# Fitting an antibody to a patch of helices and charges

A protein surface that mixes charged, polar and greasy side chains poses an awkward problem. Covering the greasy parts is favorable, but any charge buried along with them loses water and needs a new partner. This site on a bacterial galactosyldiacylglycerol synthase presented just such a mixture, spread over helices and loops, to an antibody Fv.

The target sequence, possibly one domain of the enzyme: MISLKLKDTGTYLGTVEERDLQVLINQLEEEHKADTDYFICLDTIDLLAENGGSKHLISLLQQAVGESEGVEIAWTKG

The starting antibody: VH: QITLKESGPTLVKPTQTLTLTCTFSGFSVSSSNFELSWIRQPPGKALEWLALIFGYSYTSNNPSLKSRLTVTKDTSKNQVVLTMTNMDPVDTATYYCARNWFANDRDYWGQGTLVTVSS VL: DIQMTQSPSSLSTSVGDRVTITCRASQGVYKFVAWYQQKPGKAPKLLIYEATRLQSGVASRFSGSGSGTDFTFTISSLQPEDVATYFCQQSENLRYTFGQGTKLEIK

Co-folded model of the target and the binder:
């Protein structure tokens, strides 16, 4: 299981499936593939939802962003 | 106590635009966990999901109908509105609004409203 | 999009019989399948969510099983009040789909 959290505070957001992590990687990673964190805004969420993001993934990200301009999230395996 | 109710015209002429409103109480459209779907059912036929609004502003439409459907929310009235353009007699159905929580076992449906599309 | 193929389309059986209805998803949906019961003139009622979880207030004779692509809904002992149409629905993503429905009748 993949754990998502806020980068700055470490606040646990929830867990997602391996396929959700693959969607994050496929849509958000650049040449620097060492990254386990991503900036998420509403435009990011729309991109993920249109490109195979699950309801569960999108819900966690919508909660994390809330009314803010965006948040940094990080993932860990296990 | 959560309740939902569909409202709007019961008779529409072909080519006209249908506008339906879901009025609800006991929860807020402003929640990041908010979700509301529109579903229709032609008489004697299967349920067909039409669209949803999810979270603060995300909407998703049934791909086979996507250019005809618009879902919006009105936070001041705590309502969700479905607009469906270019109505045809095959669109005659009972239209429902329904709410599901992402992480909860609760599910709420309106009673449905029959919309007839006829000359 | 994800198609849900439900079978059988109709079923006629006796009170006390075990009823089995299946849904097959055109691609994996993990556990995100729900089963609904609908009686004439009424809105659908949720019975099973997340493939196997019984909704609060629903009789224990109803159950669900499966994951991935193959899902089964079971009534362990059919009662007269179970005459209805049953639908499966997937919610793995934000473009939900329903099965075609199974009309259940008593002989």
């Amino acid at each position: 299981m993949i754990s998502l959290k806020l980068k700055d505070t470490g606040t646990y957001l929830g867990t997602v499936e391996e396929r959700d992590l693959q969607v994050l990687i496929n849509q958000l990673e650049e040449e620097h593939k060492a990254d386990t964190d991503y900036f998420i805004c509403l435009d990011t969420i729309d991109l993920l939802a249109e490109n195979g993001g699950s309801k569960h993934l999108i819900s966690l990200l919508q909660q994390a962003v809330g009314e803010s301009e965006g948040v940094e999230i990080a993932w860990t395996k296990g | 106590q959560i309740t939902l109710k569909e409202s709007g015209p019961t008779l529409v002429k072909p080519t006209q635009t249908l506008t339906l409103t879901c009025t609800f109480s006991g929860f807020s459209v402003s929640s990041s966990n908010f979700e509301l779907s529109w579903i229709r059912q032609p008489p004697g036929k299967a349920l067909e999901w039409l669209a949803l609004i999810f979270g603060y502003s995300y909407t998703s439409n049934n791909p086979s109908l996507k250019s005809r459907l618009t879902v919006t929310k009105d936070t001041s009235k705590n309502q969700v509105v479905l607009t469906m353009t270019n109505m045809d007699p095959v669109d005659t159905a009972t239209y429902y609004c329904a709410r599901n929580w992402f992480a909860n076992d609760r599910d709420y449906w309106g009673q449905g409203t029959l919309v007839t599309v006829s000359s | 999009d994800i198609q849900m193929t439900q079978s059988p389309s109709s079923l006629s059986t006796s009170v006390g019989d075990r009823v089995t209805i299946t849904c097959r998803a055109s691609q994996g949906v993990y556990k995100f399948v729900a089963w609904y019961q609908q009686k004439p003139g009424k809105a659908p009622k949720l019975l099973i969510y997340e493939a196997t979880r019984l909704q609060s207030g629903v009789a224990s004779r109803f159950s669900g099983s499966g994951s991935g692509t193959d899902f089964t809904f079971t009534i362990s002992s059919l009662q007269p009040e179970d005459v209805a149409t049953y639908f499966c629905q997937q919610s793995e993503n934000l473009r939900y789909t329903f099965g075609q429905g199974t009309k259940l009748e008593i002989k």

Numbering runs sequentially along each chain, without an antibody scheme. All structures and binding effects here came from computation, not measurement.

In the starting model, target Lys55 formed a salt bridge with heavy-chain Glu35 and hydrogen-bonded to light-chain Tyr96, while light-chain Leu94 lay against it and target Ile58. Heavy-chain Phe54, Tyr56 and Tyr58 covered the neighboring surface, and light-chain Tyr30 and Glu92 met target Arg19. Each variant was built on the best design so far, called the working design.

## 1. Light-chain Glu92Phe

With light-chain Glu92Phe in place, the variant was predicted to roughly match the working design, which stayed as it was. The glutamate had made a salt bridge with target Arg19 and a backbone hydrogen bond with target Lys55. Phenylalanine instead rested on target Asn51 and Gly52. The antibody shifted, and new contacts, including a hydrogen bond from heavy-chain Tyr58 to target Asp46, may have offset the losses.

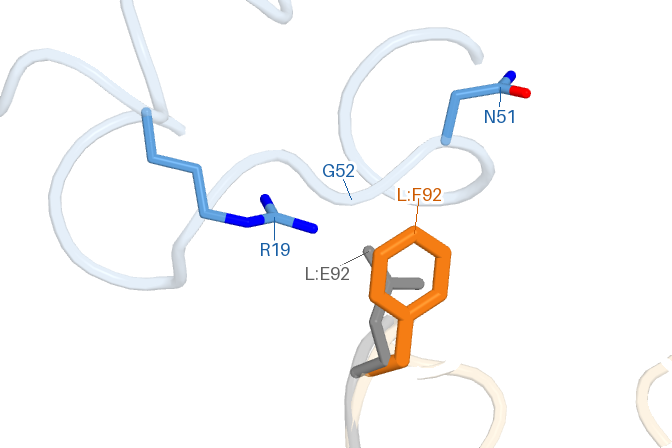
Light-chain Glu92Phe, with the old binder laid onto the new pose, the old side chain in gray, the new in orange, and target Arg19, Asn51 and Gly52 in blue. These views use one predicted model apiece and draw its polar contacts as dashes; the text follows the consensus of the predictions, so the two can differ.

## 2. Heavy-chain Phe54Trp + light-chain Tyr30Phe

The computed verdict on heavy-chain Phe54Trp + light-chain Tyr30Phe was that it seemed to hurt binding. Phe54 had covered target Ile58 and Ser59, and Tyr30 had lain against target Glu17 and Arg19. The variant could not be placed reliably. The larger tryptophan may have crowded the helix, or the tyrosine's hydroxyl may have been missed among those charges.

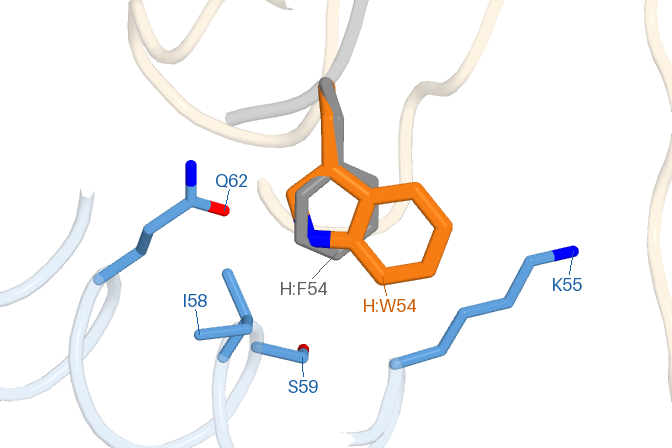
Heavy-chain Phe54Trp beside target Lys55, Ile58, Ser59 and Gln62.

## 3. Heavy-chain Asn33Leu + Tyr56Asn

Heavy-chain Asn33Leu + Tyr56Asn amounted to a downgrade in predicted binding. Asn33 had no consistent target contact, whereas Tyr56 had made a backbone hydrogen bond with target Gln62 and leaned on target Gly66. Glycine leaves the backbone exposed for a flat ring to cover, so losing that ring was a plausible cost. With paired changes and no dependable pose, the cause remained open.

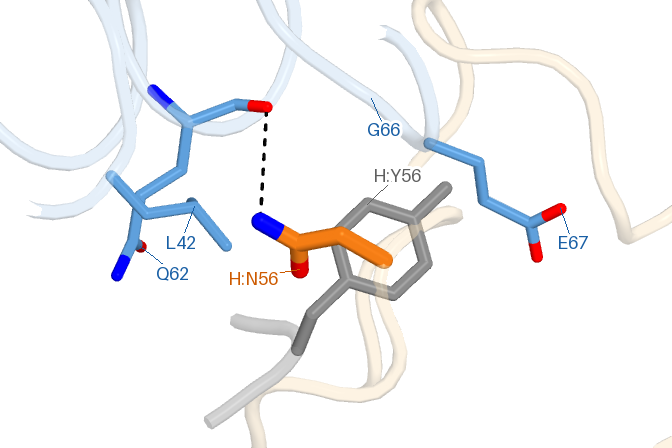
Heavy-chain Tyr56Asn with target Leu42, Gln62, Gly66 and Glu67.

## 4. Heavy-chain Phe54Asn

Swapped into the working design, heavy-chain Phe54Asn impaired modelled binding. A small polar amide replaced the ring that had covered target Ile58 and Ser59. Its new contacts were uncertain, but the likely penalty was the loss of a broad hydrophobic face against the helix.

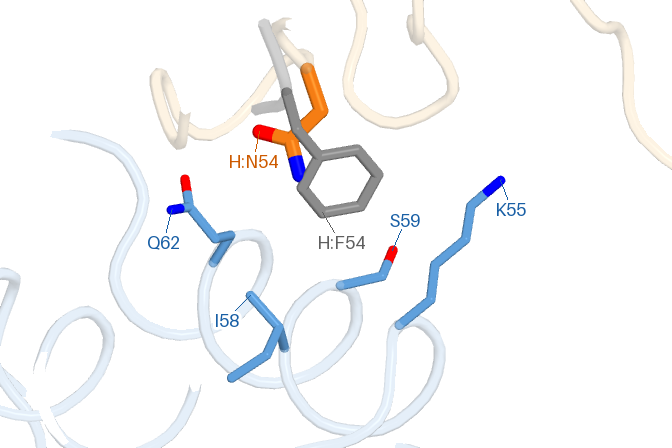
Heavy-chain Phe54Asn, laid onto the earlier design's pose, with target Lys55, Ile58, Ser59 and Gln62.

## 5. Heavy-chain Gly55Asp

If heavy-chain Gly55Asp went ahead, the unchanged working design was expected to remain the better binder. The glycine had only grazed target Gln62, and the variant gave no trustworthy pose, so contacts explained little. The loop may have needed glycine's backbone freedom, or lacked room for a charged side chain.

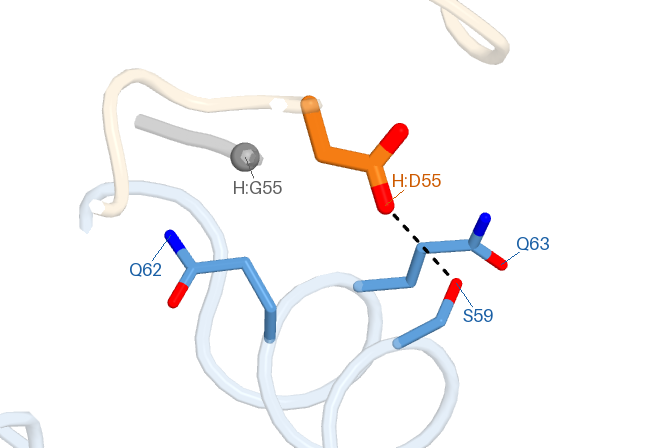
Heavy-chain Gly55Asp near target Ser59, Gln62 and Gln63.

## 6. Light-chain Asn93Leu

The computed verdict on light-chain Asn93Leu was that it seemed to help binding. Asparagine had merely brushed target Gly53 and Lys55, while leucine settled against target Gly52. A nonpolar side chain probably suited this glycine-rich loop because it could cover surface without needing hydrogen-bond partners. The change entered the working design.

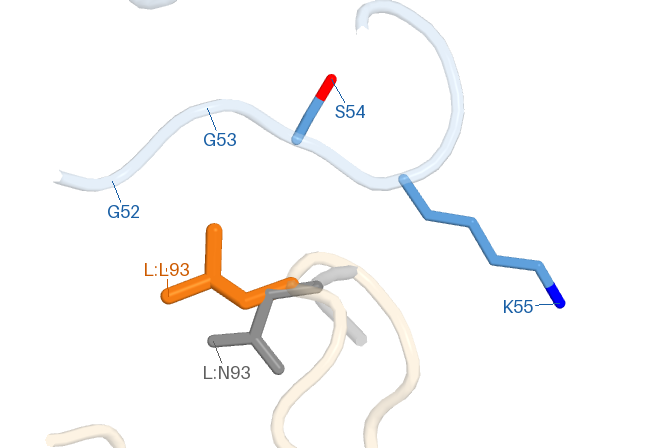
Light-chain Asn93Leu beside target Gly52, Gly53, Ser54 and Lys55.

## 7. Heavy-chain Phe54Gln + light-chain Glu92Tyr

Heavy-chain Phe54Gln + light-chain Glu92Tyr was best read as a large downgrade in predicted binding. In the updated working design, Phe54 had spanned target Lys55, Ile58, Ser59 and Gln62, and Glu92 still paired with target Arg19. The variant, whose placement was unresolved, gave up both a hydrophobic ring and a complementary charge.

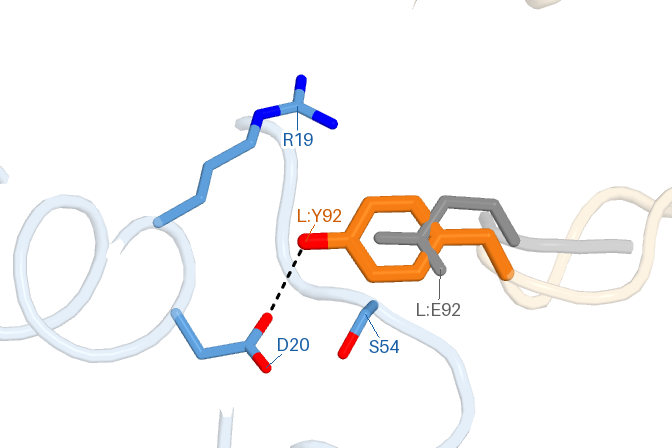
Light-chain Glu92Tyr with target Arg19, Asp20 and Ser54.

## 8. Heavy-chain Phe54Gln

Introduced alone, heavy-chain Phe54Gln weakened predicted binding. Glutamine traded the ring's broad contact for a hydrogen bond to target Ser59, and heavy-chain Tyr58 exchanged its contacts with target Asp46 and Ala49 for Ile58 and Gln62. The hydrogen bond apparently did not repay the lost packing.

The setback was smaller than in variant 7, suggesting that light-chain Glu92Tyr had added harm there, even though phenylalanine had earlier been tolerated at that position.

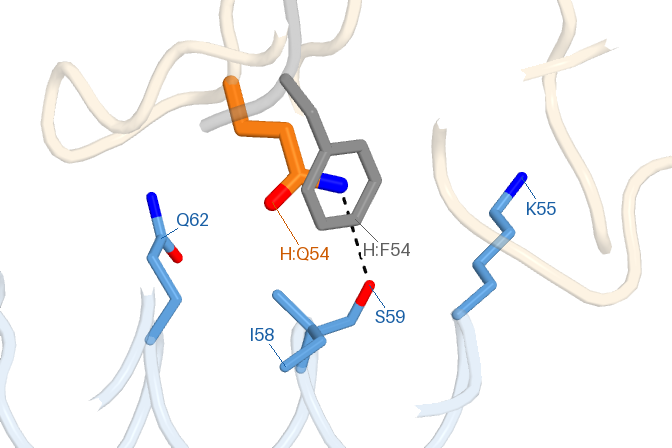
Heavy-chain Phe54Gln beside target Lys55, Ile58, Ser59 and Gln62.

## 9. Heavy-chain Phe54Tyr + Tyr56Pro

Set against heavy-chain Phe54Tyr + Tyr56Pro, the working design was predicted to be by far the better binder. Tyrosine added a hydroxyl to the ring lying along the target helix. Proline removed the ring that had covered target Gly66 and Glu67, and its rigid backbone may have distorted the antibody loop. No reliable pose emerged, and neither change could be singled out.

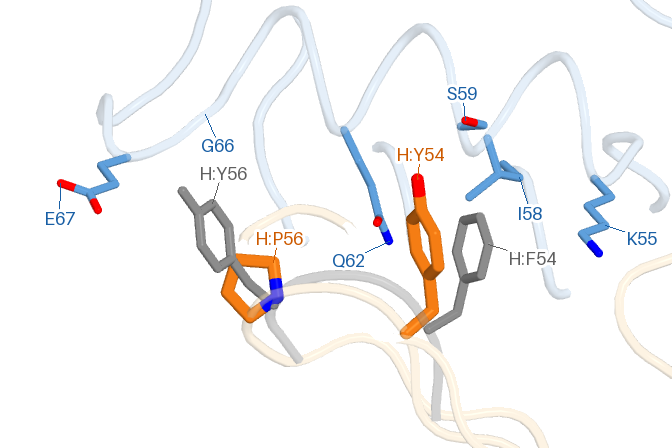
Heavy-chain Phe54Tyr + Tyr56Pro, laid onto the earlier design's pose, with target Lys55, Ile58, Ser59, Gln62, Gly66 and Glu67.

## 10. Light-chain Leu94Gln + Tyr96Asp

The prediction for light-chain Leu94Gln + Tyr96Asp was that it hurt binding badly. Leu94 had nestled against target Lys55 and Ile58, and Tyr96 had hydrogen-bonded to that lysine. The new arrangement was uncertain. Aspartate could in principle attract the lysine, but it may have been too short to reach, or glutamine may have spoiled the hydrophobic contact next door.

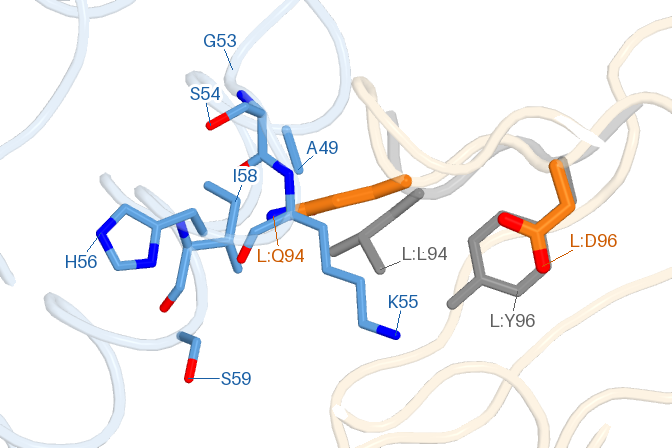
Light-chain Leu94Gln + Tyr96Asp, laid onto the earlier design's pose, with target residues including Ala49, Lys55 and Ile58.

## 11. Light-chain Glu92His + Tyr96Gln

Light-chain Glu92His + Tyr96Gln counted as a downgrade in modelled binding. A mostly neutral histidine replaced the acid paired with target Arg19, and glutamine replaced the tyrosine bonded to target Lys55. Disturbing the partners of both positive residues may have been too much, though there was no convincing pose to check this against.

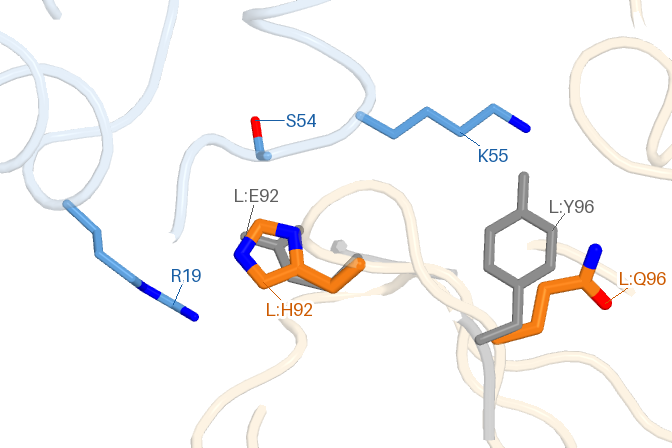
Light-chain Glu92His + Tyr96Gln, laid onto the earlier design's pose, with target Arg19, Ser54 and Lys55.

## 12. Heavy-chain Ala103Leu + light-chain Phe32Tyr

Swapped into the working design, heavy-chain Ala103Leu + light-chain Phe32Tyr boosted predicted binding. Neither old residue had touched the target consistently. The leucine now just reached target Gln63 and the tyrosine skimmed target His56, while heavy-chain Tyr56 lost contact with target Glu67. The longer side chains may have filled out the rim, but such faint contacts did not fully explain the gain. Both changes were carried forward.

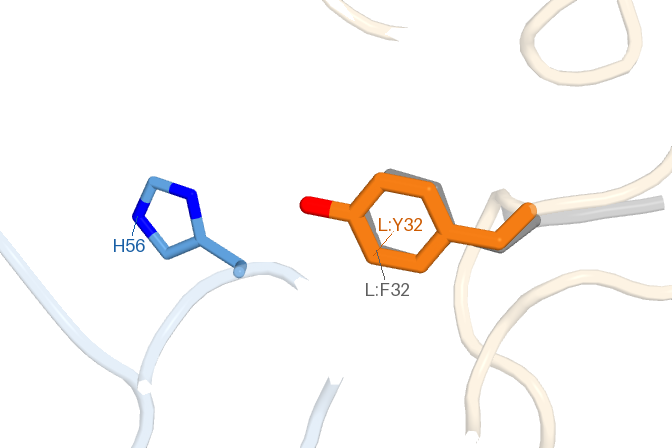
Light-chain Phe32Tyr near target His56.

## 13. Light-chain Tyr30Ser + Leu94Phe

If light-chain Tyr30Ser + Leu94Phe went ahead, the variant was expected to fall far behind the working design. Serine removed the ring that had rested on target Glu17 and Arg19, and phenylalanine put a bulkier, stiffer group where leucine had fitted against target Lys55 and Ile58. Lost coverage, crowding or both could have been responsible, since the new contacts could not be established.

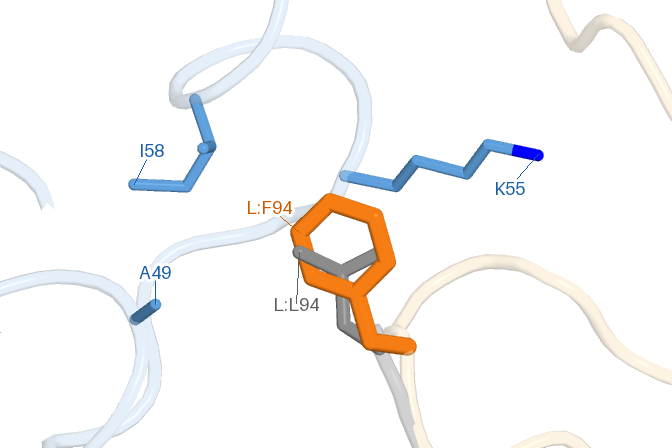
Light-chain Leu94Phe with target Ala49, Lys55 and Ile58.

## 14. Heavy-chain Phe102Leu + light-chain Tyr96Glu

The computed verdict on heavy-chain Phe102Leu + light-chain Tyr96Glu was that it seemed to help binding, and both changes were kept. Glutamate replaced the tyrosine's hydrogen bond and packing against target Lys55 with a salt bridge. Leucine gave up the phenylalanine's contact with target Ser59 and found no steady substitute.

Elsewhere, heavy-chain Tyr56 gained target Gln63 and Glu67, heavy-chain Tyr58 exchanged target Ala49 for Ile45, and heavy-chain Phe54 lost target Ile58. The salt bridge was an appealing explanation, as glutamate reaches farther than the aspartate of variant 10, but neither change was tested alone.

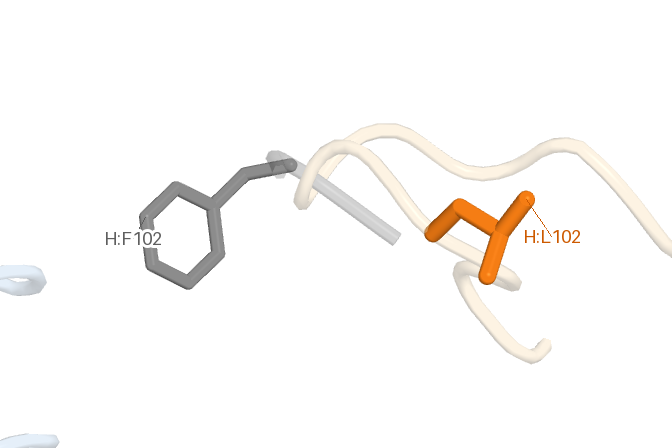
Heavy-chain Phe102Leu, with the old binder laid onto the new pose and no target residue close enough to draw.

## 15. Light-chain Tyr32Glu + Glu96Trp

Light-chain Tyr32Glu + Glu96Trp amounted to a severe downgrade in predicted binding and was not kept. Tyr32 had by now only glanced off target Arg19, whereas Glu96 had been paired with target Lys55. Putting a bulky, neutral ring in that acid's place plausibly did harm, although the accompanying change and an uncertain pose left this unproven.

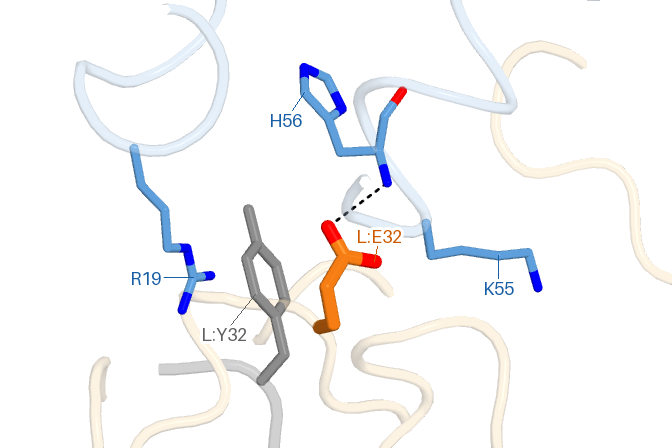
Light-chain Tyr32Glu with target Arg19, Lys55 and His56.

## What this target wants from a binder

The best design was variant 14, carrying heavy-chain Phe102Leu + Ala103Leu and light-chain Phe32Tyr + Asn93Leu + Tyr96Glu. It was predicted to bind far better than the starting antibody, with moderate confidence in its modelled interface.

Its sequence: VH: QITLKESGPTLVKPTQTLTLTCTFSGFSVSSSNFELSWIRQPPGKALEWLALIFGYSYTSNNPSLKSRLTVTKDTSKNQVVLTMTNMDPVDTATYYCARNWLLNDRDYWGQGTLVTVSS VL: DIQMTQSPSSLSTSVGDRVTITCRASQGVYKYVAWYQQKPGKAPKLLIYEATRLQSGVASRFSGSGSGTDFTFTISSLQPEDVATYFCQQSELLRETFGQGTKLEIK

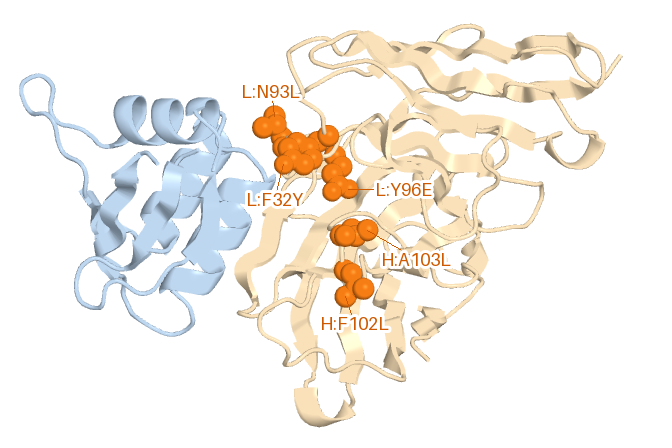
The final complex, with the target in pale blue, the binder in pale orange and side chains that differ from the start as orange spheres.

The predictions favored surrounding target Lys55 with complementary chemistry: glutamates at heavy-chain 35 and light-chain 96 for its charge, and light-chain Leu94 against it and target Ile58. Heavy-chain Arg106 sat close to that lysine, a possible source of repulsion. Light-chain Tyr30 and Glu92 supplied a ring and an acid for target Arg19, though the acid could give way to phenylalanine when the pose shifted.

Along the helices and adjoining loop, the predictions favored aromatic side chains at heavy-chain 54, 56 and 58, with glycine retained at heavy-chain 55. Among those rings, the evidence was clearest for Phe54, while Tyr58 was never varied. At the rim, light-chain Leu93 was the only change to improve predicted binding on its own.

The changes to avoid were polar amides at heavy-chain 54 and aspartate at heavy-chain 55. Paired changes also argued, less directly, against removing the rings of heavy-chain Tyr56 and light-chain Tyr30, making light-chain Leu94 polar or bulkier, or replacing light-chain Glu96 with tryptophan.